The starting design is a nanobody that lays its CDR3 loop across a mostly helical surface of the target, a ribbon-helix-helix domain-containing protein from Rhodospirillales, with one further contact from CDR2.

Target: MSADLSSDRLRKNITIGERRTSVSLERQVWDGLIDICRREEFSVDDLCTDIEKFRRESSMSSSLRVFLLTYFRLTAEYVEGELNRKSPAGIGAGLGQPPQQPFPSLYDKAMEKFAADQRRYAKG

Starting design: QVQLQESGGGLVQAGGSLRLSCAASGSFTSSDVMGWYRQAPGKEREFVAGINSSGKTAYADSVKGRFTISRDNAKNTVYLQMNSLKPEDTAVYYCAVLRNIRAVRVLLNRSYIDYWGQGTQVTVSS

Predicted complex (target, then binder):
């Protein structure tokens, strides 16, 4: 697929181990992946290296989009769970209070779901 | 192949300290996360601490502030300094390696561990 559809797609070169490759993703997807990298304190190359360990048949671009969604869905579920536990009947009170403690690292759970989905969807 | 050898376990009084070591040998690459799990009698192995090659660490909540993990990349050796030991720290401690992973937090999922050591016993008496 052509990388430039006039829709903010950006092609970036990434390094996985000894191999270089390029990935074309929407700007908003790159922004989200960079947010993950900032939270986890590693580079985009590091994230892609981890994704590659468990990627099966999907492209790197597809895998990164799916992982991004998985990571932030888990984050949302965690936050919603904390709000319901603390103040299920509160009038805006639950929305105005921070989680009971900083988010746990959900990276391992996101990677677990990604890896499991890769196996399930890699029906050869 | 990677071979892991733990050492430094033993008997110690509560409040005491121990330092565990795990030396990795064989066909080992440097793009790995190394760490420690432990298993008390009748319980499942649980994550204790991990460290990647650039020194980023992660700890189980039960050991934060008491245990410190460190790594000597030249020797492919990881260390666990255990201070303020409690009887509930009594367990067999296992070295663990997860290859080709950069994020330490992936080590939290024991099903991904590529290599395990034979374990070293730590016993904390009251």
């Amino acid at each position: 697929m052509s990388a430039d559809l006039s829709s903010d797609r950006l092609r970036k070169n990434i390094t996985i181990g000894e191999r270089r490759t390029s990935v074309s993703l929407e700007r908003q997807v790159w922004d989200g992946l960079i947010d993950i990298c900032r939270r986890e304190e590693f580079s985009v190359d590091d994230l892609c290296t981890d994704i590659e360990k468990f990627r099966r048949e999907s492209s790197m671009s597809s895998s990164l989009r799916v992982f991004l969604l998985t990571y932030f869905r888990l984050t949302a579920e965690y936050v919603e769970g904390e709000l319901n536990r603390k103040s299920p009947a509160g009038i805006g009170a639950g929305l105005g209070q921070p989680p009971q403690q900083p988010f746990p690292s959900l990276y391992d759970k996101a990677m677990e779901k990604f890896a499991a989905d890769q196996r399930r969807y890699a029906k050869g | 192949q990677v071979q892991l050898q733990e050492s430094g376990g033993g008997l110690v009084q509560a409040g005491g300290s121990l330092r565990l070591s795990c030396a990795a040998s064989g066909s080992f690459t440097s793009s790995d996360v190394m760490g420690w799990y432990r298993q008390a009698p009748g319980k499942e192995r649980e994550f204790v601490a991990g460290i990647n090659s650039s020194g980023k660490t992660a700890y189980a909540d039960s050991v934060k502030g008491r245990f410190t993990i460190s790594r000597d990349n030249a020797k492919n050796t990881v260390y666990l300094q255990m201070n303020s030991l409690k009887p509930e720290d009594t367990a067999v401690y296992y070295c663990a390696v997860l290859r080709n992973i950069r994020a330490v937090r992936v080590l939290l999922n024991r099903s991904y561990i590529d290599y395990w050591g034979q374990g070293t016993q730590v016993t904390v008496s009251s």

Numbering runs sequentially along each chain, not by an antibody scheme. Swapped residues always belong to the binder, and the partners they touch belong to the target. The structures and every change in binding described here are computed, not measured.

What happens with K56→L, R105→Y, L108→F and N109→Y together? K56 and R105 form salt bridges with target E41 and E40, L108 rests on target D108, and N109 hydrogen-bonds to target E112. The variant is predicted to destabilize the complex greatly, and no reliable pose emerges. Removing two positive charges beside acidic residues is a plausible cause.

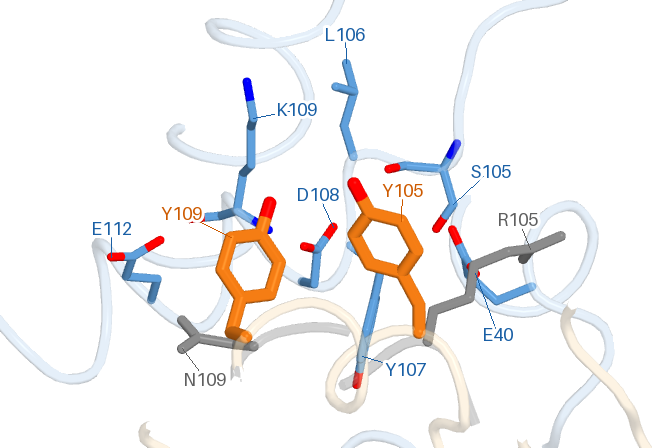
R105→Y and N109→Y overlaid on the earlier pose near target E40, D108 and E112, with old side chains gray, new ones orange and target residues blue. In every panel, a dashed line is a polar contact in that particular model; the discussion ignores those that don't recur across predictions.

What about N100→H, R102→I, Y112→Q and D114→Q? N100 grazes target T49, D50 and K53, R102 pairs with target D46, Y112 lies against target F54, E112 and A115, and D114 pairs with target K53. A large destabilization is predicted, with the binder's placement uncertain. Two salt bridges and an aromatic ring go at once, so blame cannot be assigned.

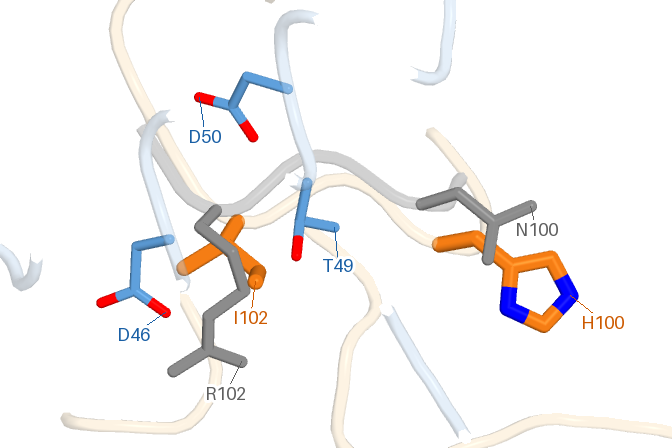
R102→I and N100→H overlaid on the earlier pose near target D46, T49 and D50.

Can an arginine move one place along, through R99→A and N100→R? R99 makes a backbone hydrogen bond to target K53, which N100 only brushes. This is predicted to destabilize the complex sharply, leaving no dependable pose. Alanine could keep a backbone bond, so the trouble may be an altered loop shape or a new positive charge near that lysine.

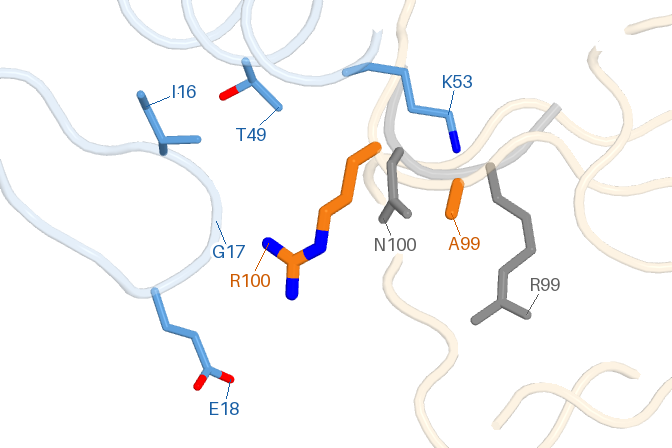
N100→R and R99→A near target E18, T49 and K53.

What does Y112→E do alone? The tyrosine covers target F54, E112 and A115 and hydrogen-bonds to the backbone of target M111 and E112. The complex is predicted to be far less stable, and the pose becomes uncertain. Glutamate probably covers the nonpolar patch poorly and repels the target's own E112.

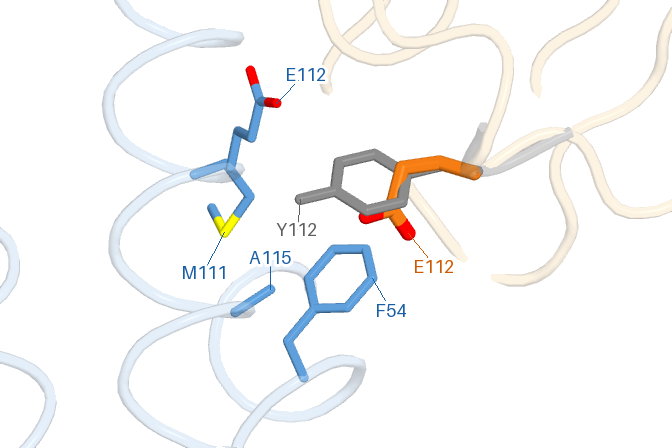
Y112→E overlaid on the earlier pose near target F54, M111, E112 and A115.

How do A58→L and I101→V fare? A58, in CDR2, has no steady partner, while I101 sits against target D50, K53 and F54. The pair is predicted to destabilize the complex substantially. L58 still has no partner, V101 loses target D50, and the pose shifts, taking binder A103 off target F42 and binder V106 off target Y107. Either swap could drive that shift.

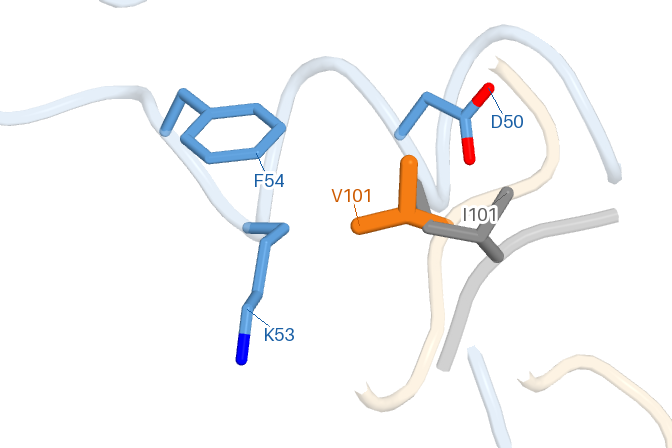
I101→V beside target D50, K53 and F54.

Does S31→I matter, given that this CDR1 serine makes no lasting contact with the target? It is predicted to stabilize the complex, and the variant becomes the best design so far. I31 makes no lasting contact either. Elsewhere, binder R105 gains a salt bridge to target D108 and a hydrogen bond to the backbone of target S105, while binder Y112 loses some contact. The effect appears indirect, and the contacts do not reveal how it arises.

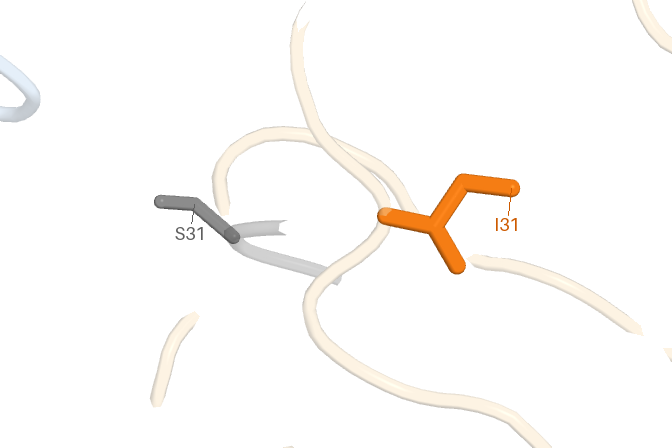
S31→I, with the old binder overlaid on the new pose and no target residue close enough to draw.

With I31 in place, what follows from N100→G and N109→S? N100 skims target T49 and K53, and N109 hydrogen-bonds to target E112. The prediction is a more stable complex, so both swaps are carried forward. G100 and S109 touch the target only lightly, but binder Y112 regains target A115. Smaller residues may let the loop settle more comfortably.

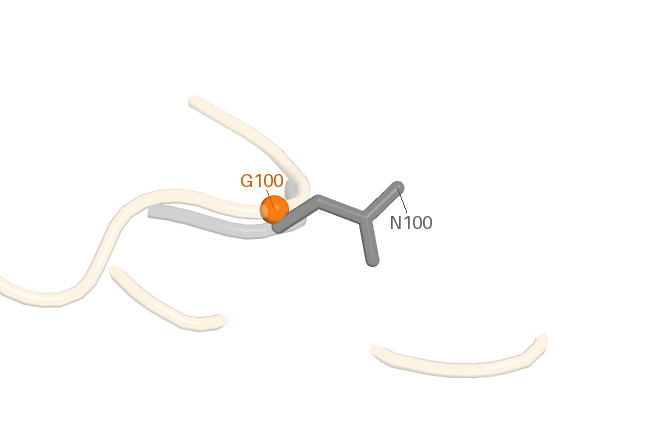
N100→G, with no target residue close enough to draw.

How does this design respond to L98→Y, G100→L, Y112→I and D114→Q? L98 and G100 lie at the fringe of target K53, and D114 pairs with it. Y112 now reaches from target F54 to R119. The swaps are predicted to destabilize the complex severely, and no clear pose results. Crowding near the lysine, the lost salt bridge and the lost ring could each contribute.

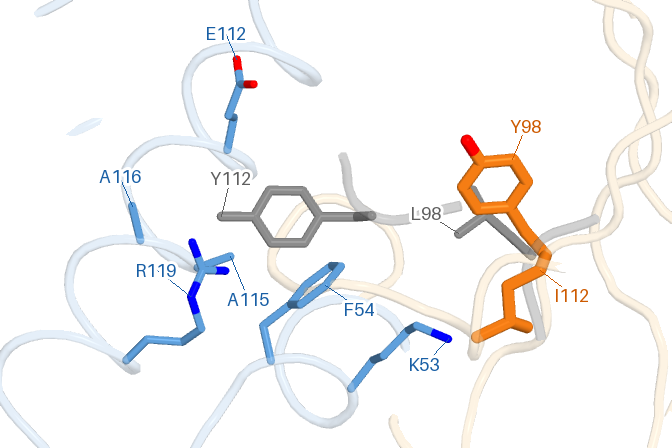
Y112→I and L98→Y overlaid on the earlier pose near target K53, F54 and R119.

What if S109→N restores the original asparagine, where serine just grazes target D108 and E112? The reversal is predicted to destabilize the complex greatly. The hydrogen bond to target E112 returns, but binder L108 comes off target D108. This single swap shows that serine is favored here, perhaps because it lets its neighbor pack. An extra hydrogen bond need not be a net gain.

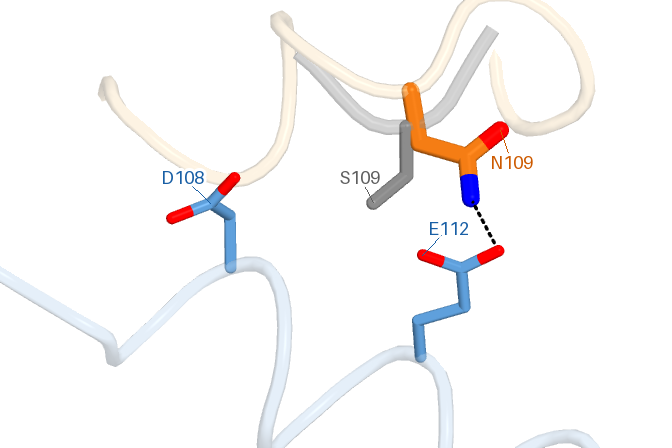
S109→N beside target D108 and E112.

What comes of I101→V, V106→Y, Y112→D and D114→E? I101, V106 and Y112 all meet target F54, V106 also touches target Y107, and D114 pairs with target K53. The model predicts a much less stable complex and cannot place the binder reliably. Aspartate at 112 probably shares glutamate's problem, though the other swaps may contribute.

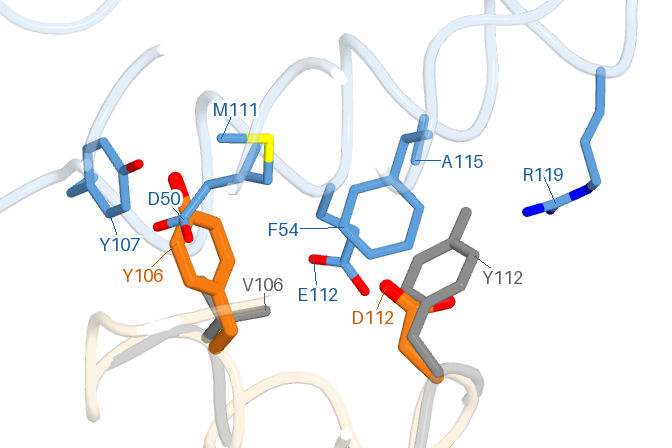
Y112→D and V106→Y overlaid on the earlier pose near target F54, Y107 and E112.

Would R99→Q, I101→R, R102→Y and L108→R suit this acidic surface? R99 bonds to target K53, I101 contacts target D50, K53 and F54, R102 lies along target D46 and T49, and L108 rests on target D108. Strong destabilization is predicted, without a trustworthy pose. Arginine at 101 would face a lysine and a phenylalanine, so local chemistry may matter more than overall charge.

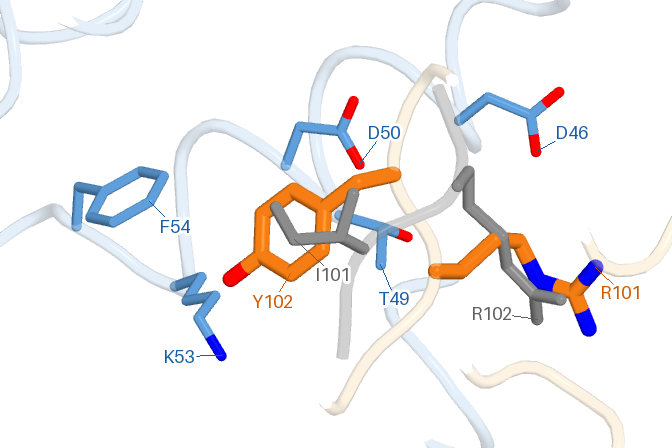
I101→R and R102→Y overlaid on the earlier pose near target D46, D50, K53 and F54.

Where do K56→A, A103→D, R105→H and Y112→W lead? K56 bonds to the backbone of target E41, A103 nestles against target F42 and Y107, R105 pairs with target D108, and Y112 covers target F54. Together they are predicted to destabilize the complex heavily, and the pose is unresolved. One suspect is D103, which would put a negative charge between aromatic rings and beside target D50.

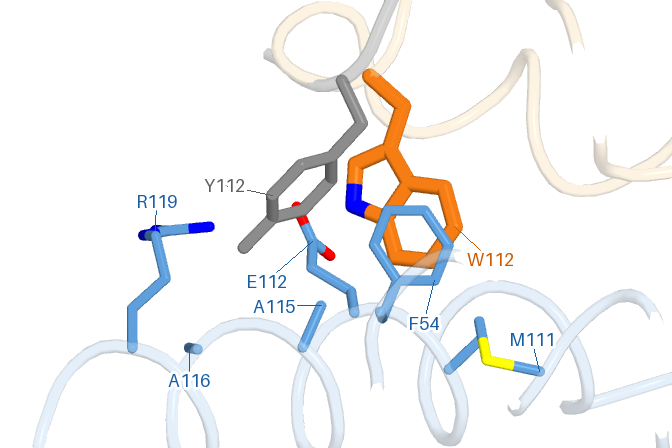
Y112→W overlaid on the earlier pose near target F54, M111 and R119.

What is the effect of I101→V, V106→I, S111→E and Y112→L? I101, V106 and Y112 surround target F54, with Y112 also bonding to target A116 and R119, and S111 brushes target E112. The variant is predicted to stabilize the complex and becomes the best design so far. V101 keeps all of isoleucine's partners, I106 adds target D50 and M111, and E111 stays peripheral. L112 gives up the tyrosine's hydrogen bonds but contacts target F54, M111 and E112. Better nonpolar packing is a likely reason, though no swap can be credited alone. Valine at 101 is evidently acceptable in this setting.

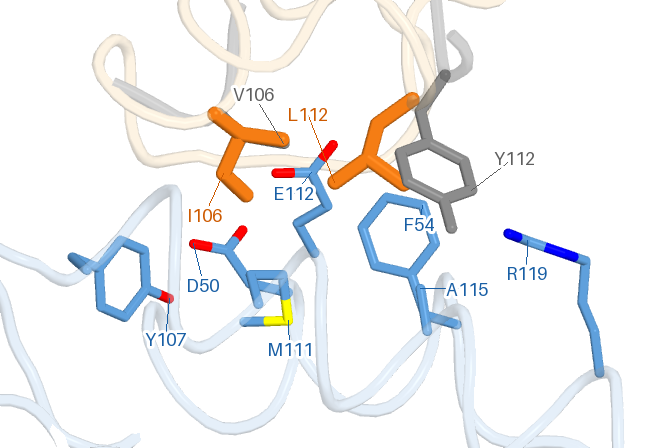
Y112→L and V106→I around target F54, Y107 and M111.

From there, how do G100→Q, V101→L, R102→Y and D114→E perform? G100 skims target T49 and K53, V101 contacts target D50, K53 and F54, and R102 and D114 pair with target D46 and K53 respectively. Predicted stability falls steeply, and no convincing pose remains. Added bulk and the loss of arginine's charge are both plausible causes.

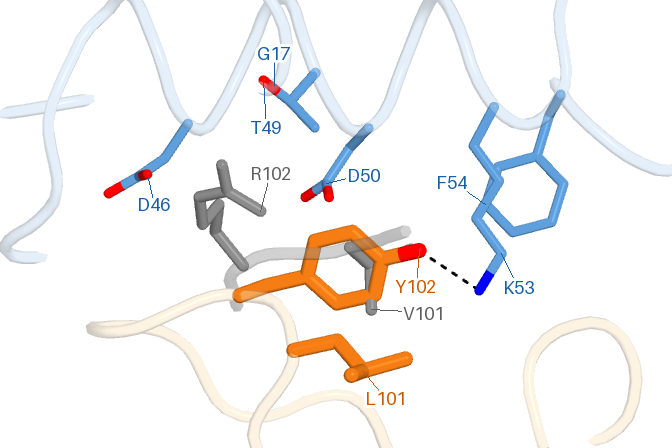
R102→Y and V101→L near target D46, D50, K53 and F54.

And R99→N, R105→Y, I106→F and D114→T? R99 and D114 hold target K53, R105 engages target S105 and D108, and I106 fits among target D50, F54, Y107 and M111. This set is predicted to destabilize the complex greatly, with the pose in doubt. Two salt bridges are forfeited, and phenylalanine may be too large for its site.

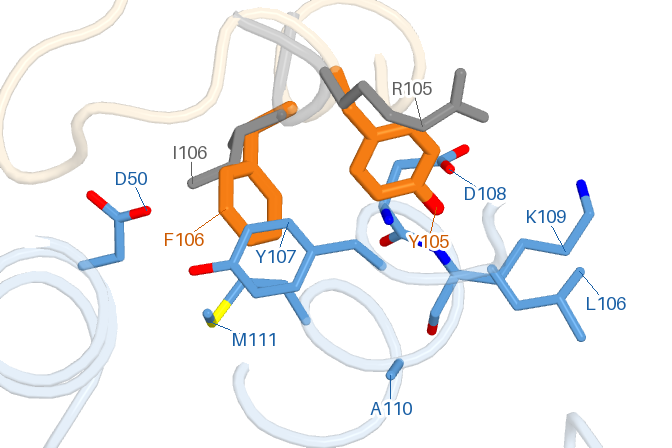
R105→Y and I106→F overlaid on the earlier pose near target Y107, D108 and M111.

What do A103→L and L112→V change? A103 contacts target F42 and Y107 and makes a backbone hydrogen bond to target D50, while L112 touches target F54, M111 and E112. The complex is predicted to be destabilized by a wide margin. L103 adds target D46 but loses the backbone bond, and V112 keeps only target F54. Binder K56 and R105 also lose contacts. Leucine may wedge the loop outward, while valine may be too short.

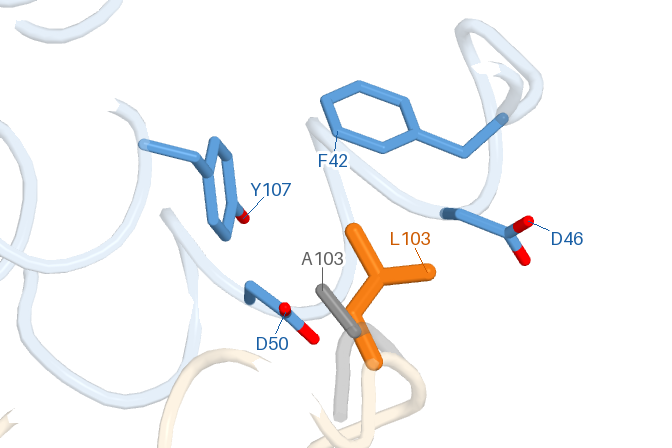
A103→L among target F42, D46, D50 and Y107.

The best design overall carries S31→I, N100→G, I101→V, V106→I, N109→S, S111→E and Y112→L. It is predicted to form a far more stable complex than the starting design, with a confidently modelled interface.

Final design: QVQLQESGGGLVQAGGSLRLSCAASGSFTSIDVMGWYRQAPGKEREFVAGINSSGKTAYADSVKGRFTISRDNAKNTVYLQMNSLKPEDTAVYYCAVLRGVRAVRILLSRELIDYWGQGTQVTVSS

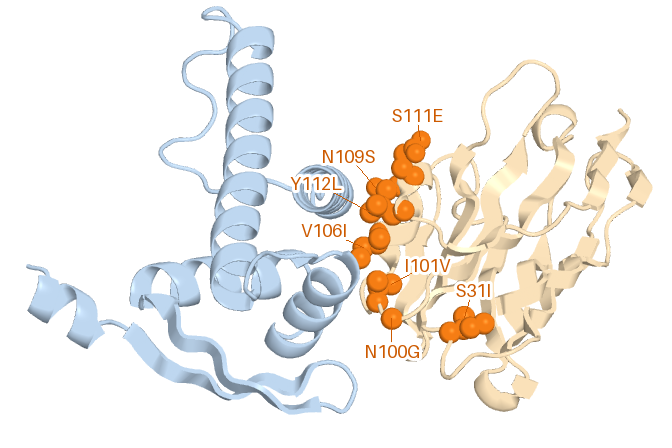
The final complex, with the target pale blue, the binder pale orange and the changed side chains as orange spheres.

The predictions favor a nonpolar core around target F54, Y107 and M111, supplied by binder V101, I106 and L112, with a small A103 against target F42 and Y107. The backbone at binder 102 and 103 bonds to target D50, and at 99 to target K53. Around that core, binder R102 and R105 pair with target D46 and D108, binder D114 pairs with target K53, and binder K56 bonds to the backbone of target E40 and E41. These charged residues were only changed in groups, so their individual worth is uncertain.

The predictions also favor serine over asparagine at binder 109 and, less directly explained, isoleucine at 31. They argue against an acidic side chain at 112 and, more tentatively, against bulk at 100 and 103, aromatic rings at 106, and removing the charges that ring the core.